User: My target is a DUF1801 domain-containing protein from a Chloroflexota bacterium: MRGVMTQMKGKTSQSKPRDVEAYIAAAPKAVQTLLNELRQVIKSAAPQAKEKISYGMPSYDHHGRVAYFAGYEGHVGLYGVAHVKTAHDDEVTQYLESQSTLRFPVGQRLPVALIRKLIEARVKENEAERP
My starting design is a 92-residue minibinder: MIKIKDPKGFIDLIKEVIANGSEKEFYKKVEKIPDEEFIEDFDGFSEKDFEDEIEKLLEENPNKKELIFKLLMVLMDFYELRRRRQRRRRRR
How does it sit?

Reply: The structures are modeled, so every binding effect here is a prediction, not a measurement. Binder helices 4 and 5 surround target Y55 with F50, E51, I54, L72 and M76. Binder F69 and M73 rest on the target's strands, while R84, R87 and R88 reach target E129.

User: Does F50L/M76F/R84K weaken the interaction?

Reply: No, the predicted interaction tightens. L50 still meets target Y55, F76 adds an aromatic contact with target Y68, and K84 pairs with target E129, avoiding the old arginine's positive neighbor, target R122. Better packing or less repulsion could contribute. This candidate becomes the parent sequence.

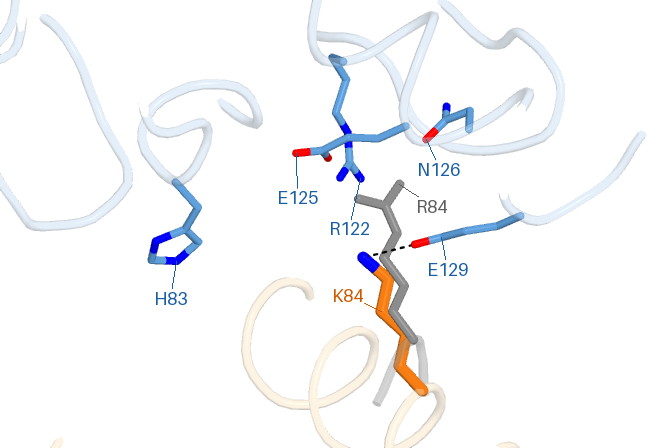
R84K near target R122, E125 and E129, with the old side chain gray, the new orange and target residues blue. The close-ups each come from a single predicted structure, whose polar contacts are dashed; some don't hold up in repeat predictions, and the text doesn't count them.

User: Does E55L/N63E/M73A/R88E weaken or strengthen the association?

Reply: Neither, as modeled, so the parent sequence stays. Shortening M73 loses target Y68 but keeps target Y79. L55 lies against target Y55 as glutamate did, and positions 63 and 88 make no lasting contact.

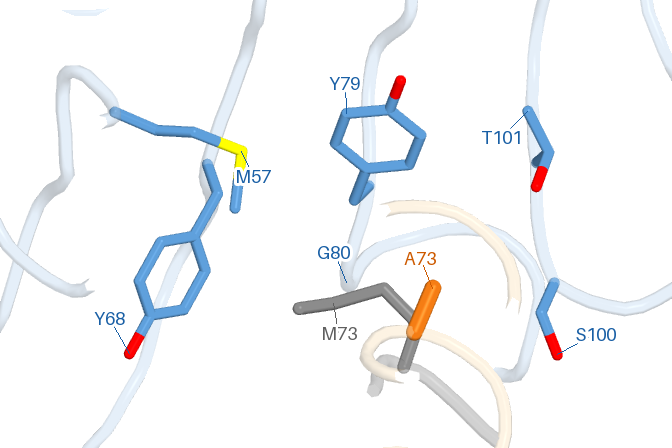
M73A near target Y68 and Y79.

User: Rate E66Y/L72V/R87H: helps, hurts, or neutral?

Reply: It hurts predicted binding badly. Y66 preserves the hydrogen bond to target H75, but V72 and L50 both lose target Y55, suggesting valine is too short to help enclose that ring.

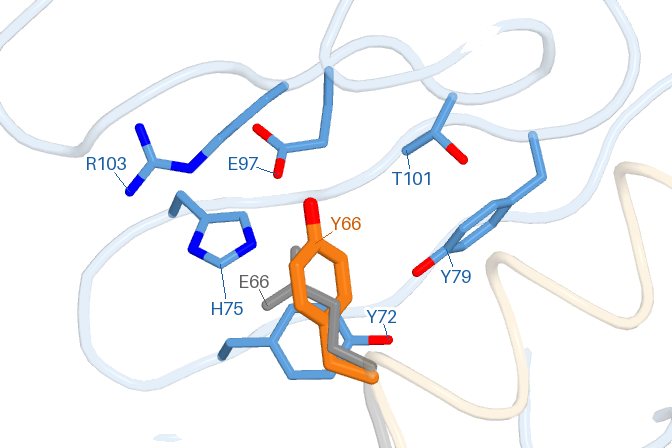
E66Y near target Y72, H75 and E97.

User: Is L72V/E80L/K84R predicted to bind more strongly?

Reply: No, it is predicted to bind far more weakly, and the binder shifts. V72 again loses target Y55. Uncharged L80 forfeits salt bridges to target R65 and R122, while R84 puts positive charge near the latter.

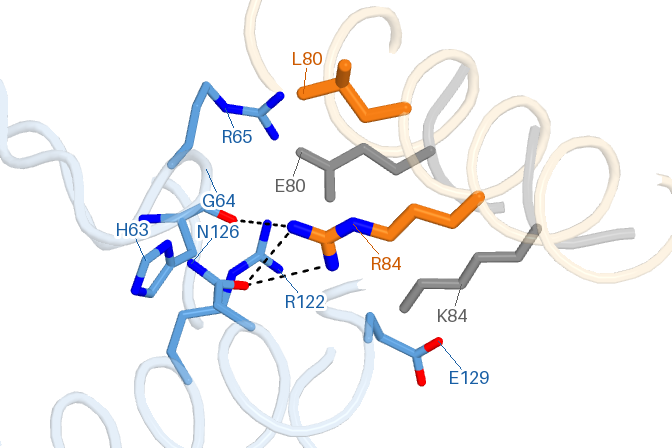
K84R/E80L near target R65, R122 and E129.

User: Compared with the parent sequence, does L67K/K70Q/M73S/F76M improve binding?

Reply: No, computed binding declines. Q70 gives up a salt bridge to target E97, and S73 and M76 both lose target Y68. The serine's new hydrogen bond to the target S100 backbone apparently cannot compensate.

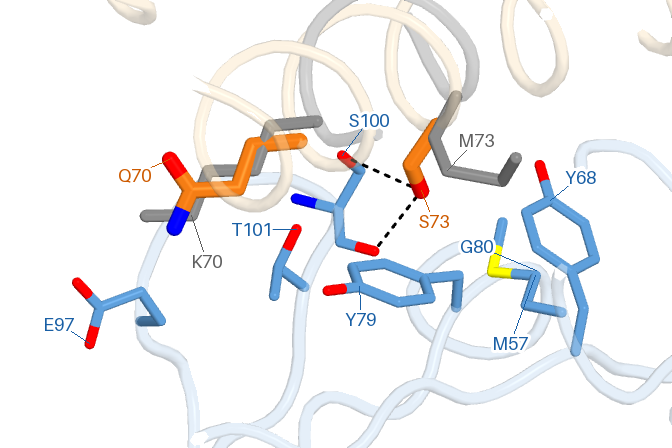
M73S/K70Q near target Y68, E97 and S100.

User: Would A19E/I54V/E55L/V74A be affinity-maturing?

Reply: Yes, predicted affinity rises, and this becomes the parent sequence. The contacts don't explain why: V54 retains target Y55, L55 now only grazes it, A74 still skims target S100, and E19 has no stable partner.

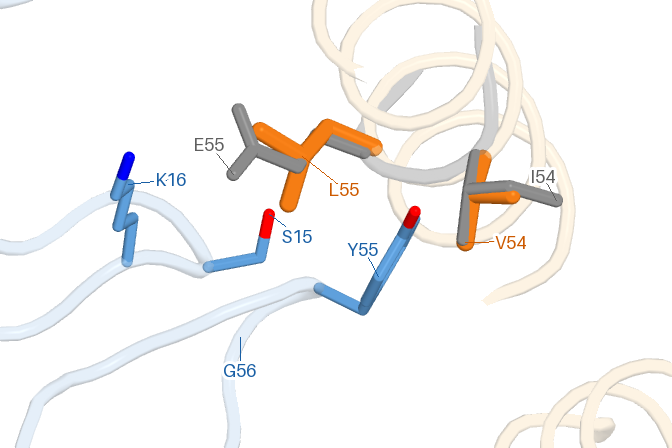
E55L/I54V near target K16, Y55 and G56.

User: Does I18V/M73A/R92Q weaken the interaction?

Reply: Yes, the modeled interaction weakens. A73 keeps target Y68 and Y79 but loses target M57; the other swaps lack regular contacts. Lost bulk may matter, although an earlier candidate with M73A was neutral.

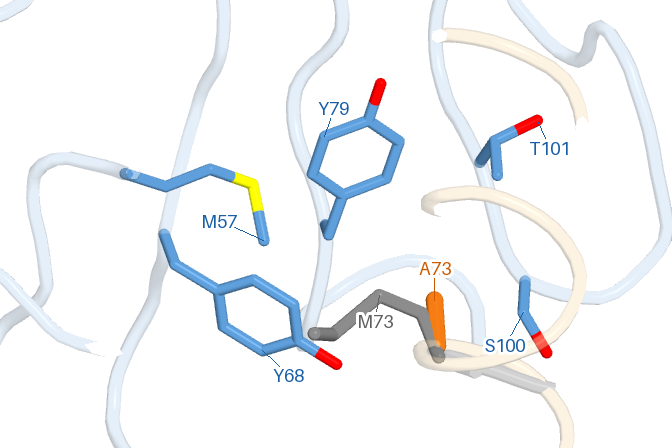
M73A near target M57, Y68 and Y79.

User: Does Y27L/L55V/K84I weaken or strengthen the association?

Reply: It greatly weakens the predicted association. I84 trades a salt bridge with target E125 for packing against target E129. V55 loses its light contacts, and binder E51 loses its bridge to target K16. Broken charge pairs may contribute.

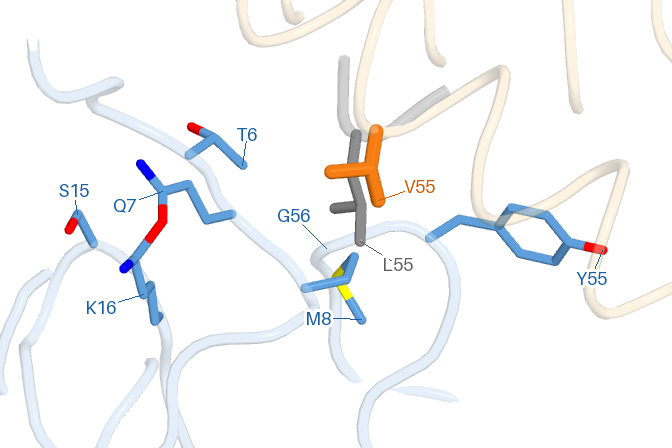
L55V near target K16, Y55 and G56.

User: Rate E47I/L50R/F69Y/E80S: helps, hurts, or neutral?

Reply: It hurts, by prediction. Y69 gains a hydrogen bond to the target Y55 backbone, but target R65 loses both glutamate partners and faces binder R50, probably replacing attraction with repulsion.

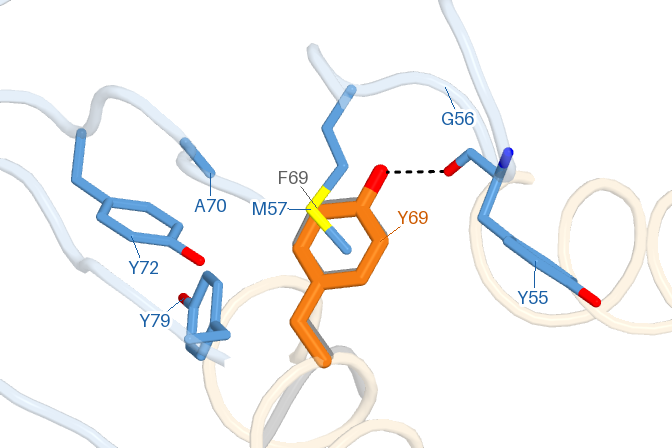
F69Y near target Y55, M57 and A70.

User: Is E47D/L55I/F69L/D77Y predicted to bind more strongly?

Reply: No, predicted binding is comparable. Shorter D47 loses the bridge to target R65, and L69 loses target A70. New packing, I55 against target Y55 and Y77 against target Q99, may offset that.

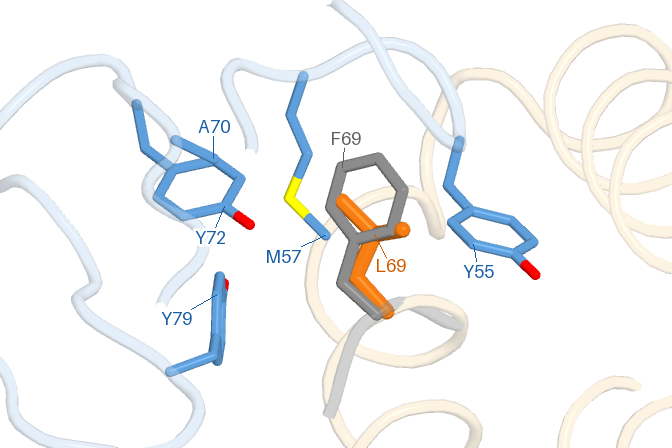
F69L near target M57 and A70.

User: Does Y27P/L50D/K65R/E80M improve on the parent sequence?

Reply: No, modeled binding declines steeply. M80 cannot form glutamate's salt bridges, and D50 puts charge where leucine met target Y55. Proline may also disturb binder helix 2.

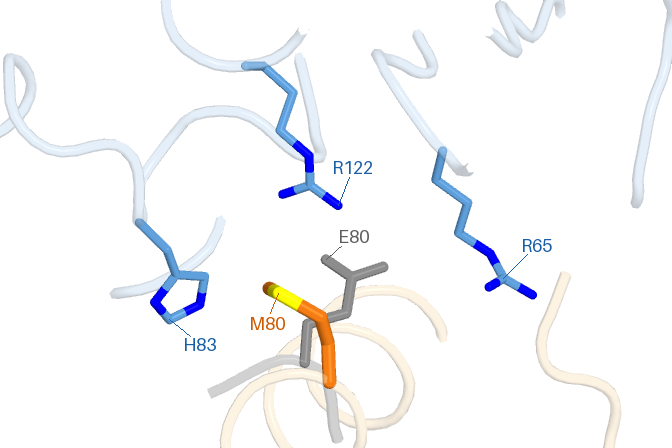
E80M near target R65 and R122.

User: Would L55N/F69V/F78Y mature affinity?

Reply: No, expected affinity stays flat. V69 keeps target M57 and exchanges target A70 for Y79. Binder Y78 gains a hydrogen bond to target Q99, perhaps balancing L50's lost contact with target Y55.

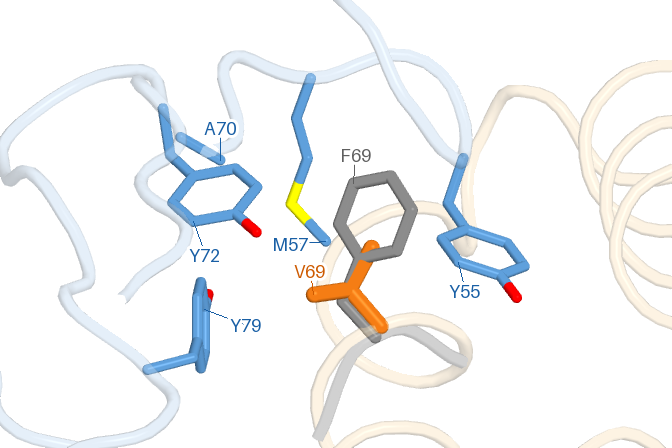
F69V near target M57, A70 and Y79.

User: Does E51Y/E59N/F69L/A74K weaken the interaction?

Reply: Yes, the predicted interaction is much weaker. Y51 still touches target Y55 but loses the hydrogen bond to its backbone and the salt bridge to target K16. That is a likelier cause than F69L, tolerated earlier, though K74 also presses against target S100.

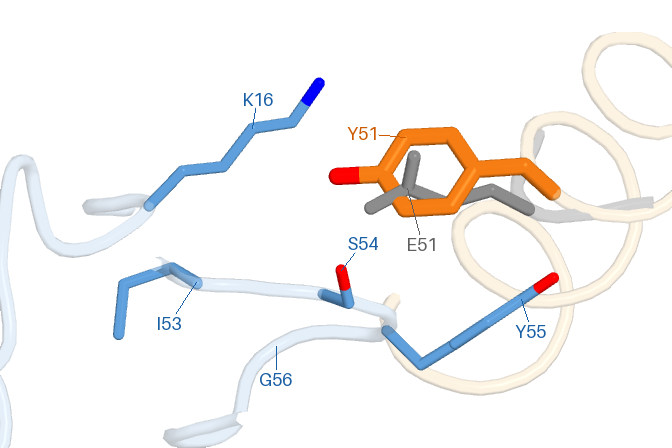
E51Y near target K16, S54 and Y55.

User: Does V17S/I18V/E23V/R82K weaken or strengthen the association?

Reply: It weakens it in the model. None of these positions consistently touches the target before or after, so the contacts offer no explanation. The binder's own packing might suffer.

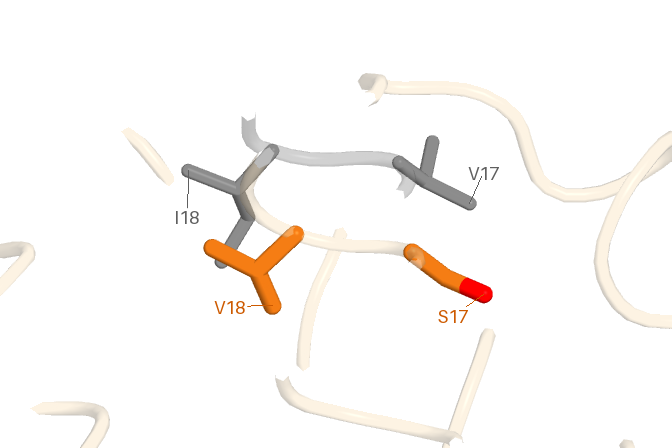
V17S/I18V, with no target residue close enough to draw.

User: Rate K70S/L72R/E80H/R87Y: helps, hurts, or neutral?

Reply: It hurts computed binding severely, despite new hydrogen bonds from S70. R72 brings positive charge near target R65, H80 replaces salt bridges with a hydrogen bond to target R122, and Y87 loses target E129. Poorer charge matching seems plausible.

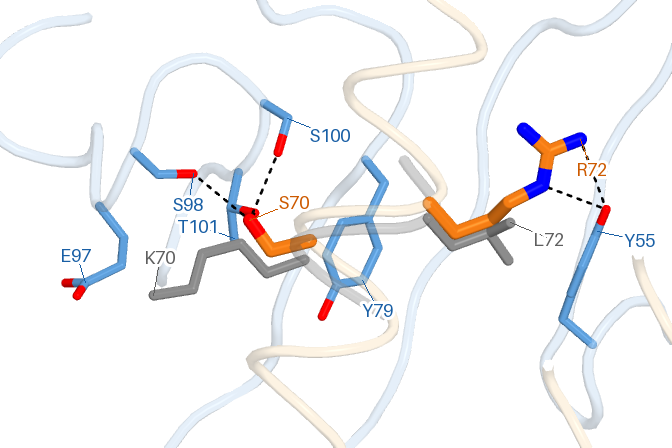
K70S/L72R near target Y55, S98 and S100.

User: Is L50S/E66T/F69D/E80G predicted to bind more strongly?

Reply: No, far more weakly, as modeled. S50 exchanges packing against target Y55 for a hydrogen bond, T66 loses target H75, and G80 abandons the target arginines. D69 sets a charge against nonpolar target M57, probably at further cost.

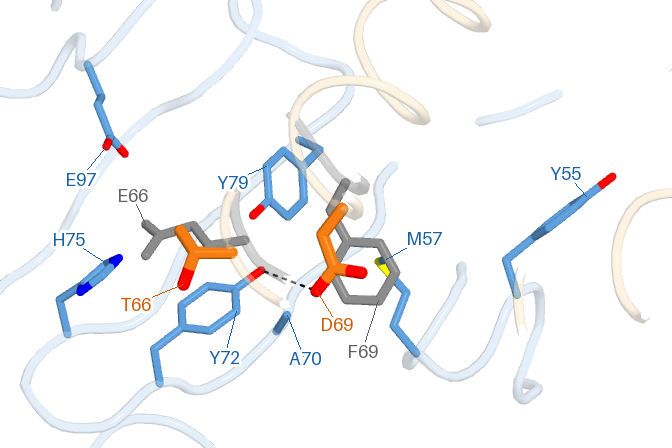
F69D/E66T near target M57, Y72 and H75.

User: Against the parent sequence, does K65R/F69H/K70M/F78L improve binding?

Reply: No, predicted binding is on a par. H69 keeps target M57 and hydrogen-bonds to target Y72, and binder R65 reaches the target G71 backbone. These gains may balance losses such as D77's bond to target S100.

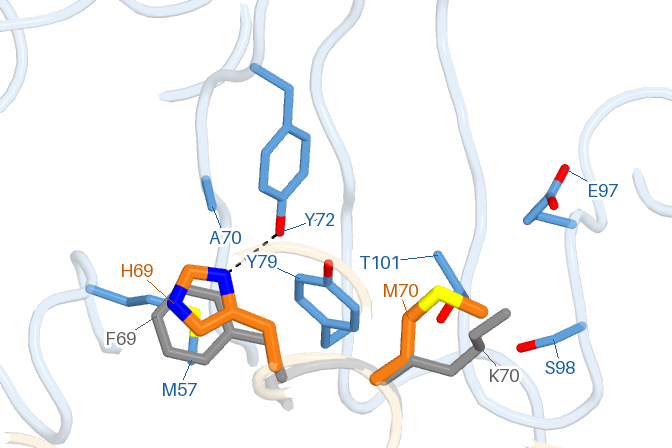
F69H/K70M near target M57, Y72 and S98.

User: Would E47R/L50M/A74M/K84R be affinity-maturing?

Reply: No, it erodes predicted affinity. M50 retains target Y55 and R84 retains target E125. The charge reversal is more suspect, since R47 loses the bridge to target R65 and the hydrogen bond to target Y55.

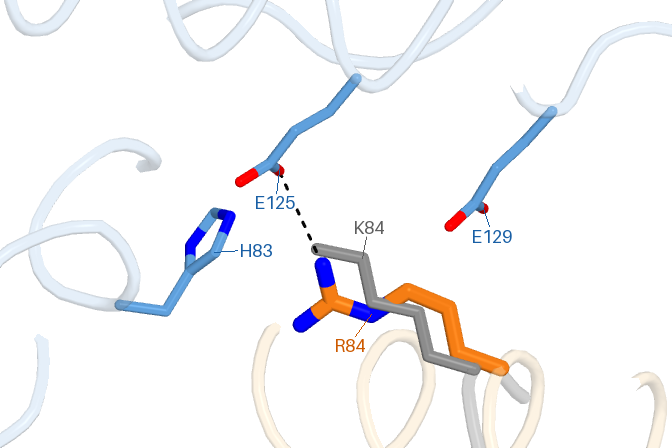
K84R near target E125 and E129.

User: Which design is best overall?

Reply: The one combining F50L/M76F/R84K with A19E/I54V/E55L/V74A. Its interface is confidently modeled, and it is predicted to bind far better than the start: MIKIKDPKGFIDLIKEVIENGSEKEFYKKVEKIPDEEFIEDFDGFSEKDLEDEVLKLLEENPNKKELIFKLLMALFDFYELRRKRQRRRRRR

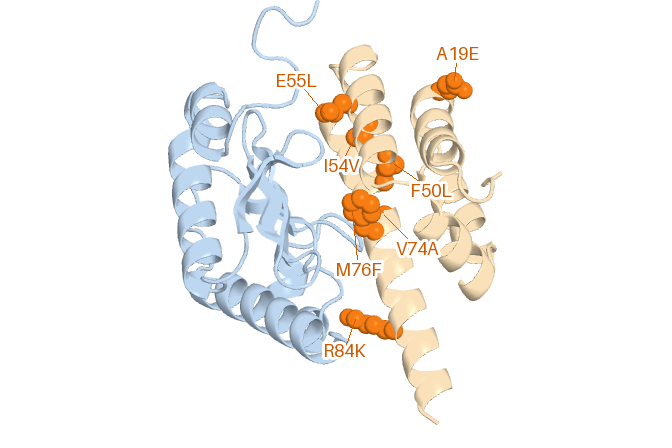
The final complex, target pale blue and binder pale orange, with side chains that differ from the start as orange spheres.

User: What does this target want from a binder?

Reply: The swaps come in groups, so individual roles are inferred. The predictions favor nonpolar side chains around target Y55, supplied by L50, V54, L72 and F76, with M73 covering target M57, Y68 and Y79. They also favor matched charges: E47 facing target R65, E80 facing target R65 and R122, E51 facing target K16, and K84 and R87 facing target E125 and E129.

Binder position 69 is more forgiving, with leucine, valine and histidine each appearing in a neutral candidate. Every candidate replacing E80 or L72 fares worse. The predictions argue against shortening L72, removing those acidic partners, placing positive charge near target R65, or sacrificing packing merely to add hydrogen bonds.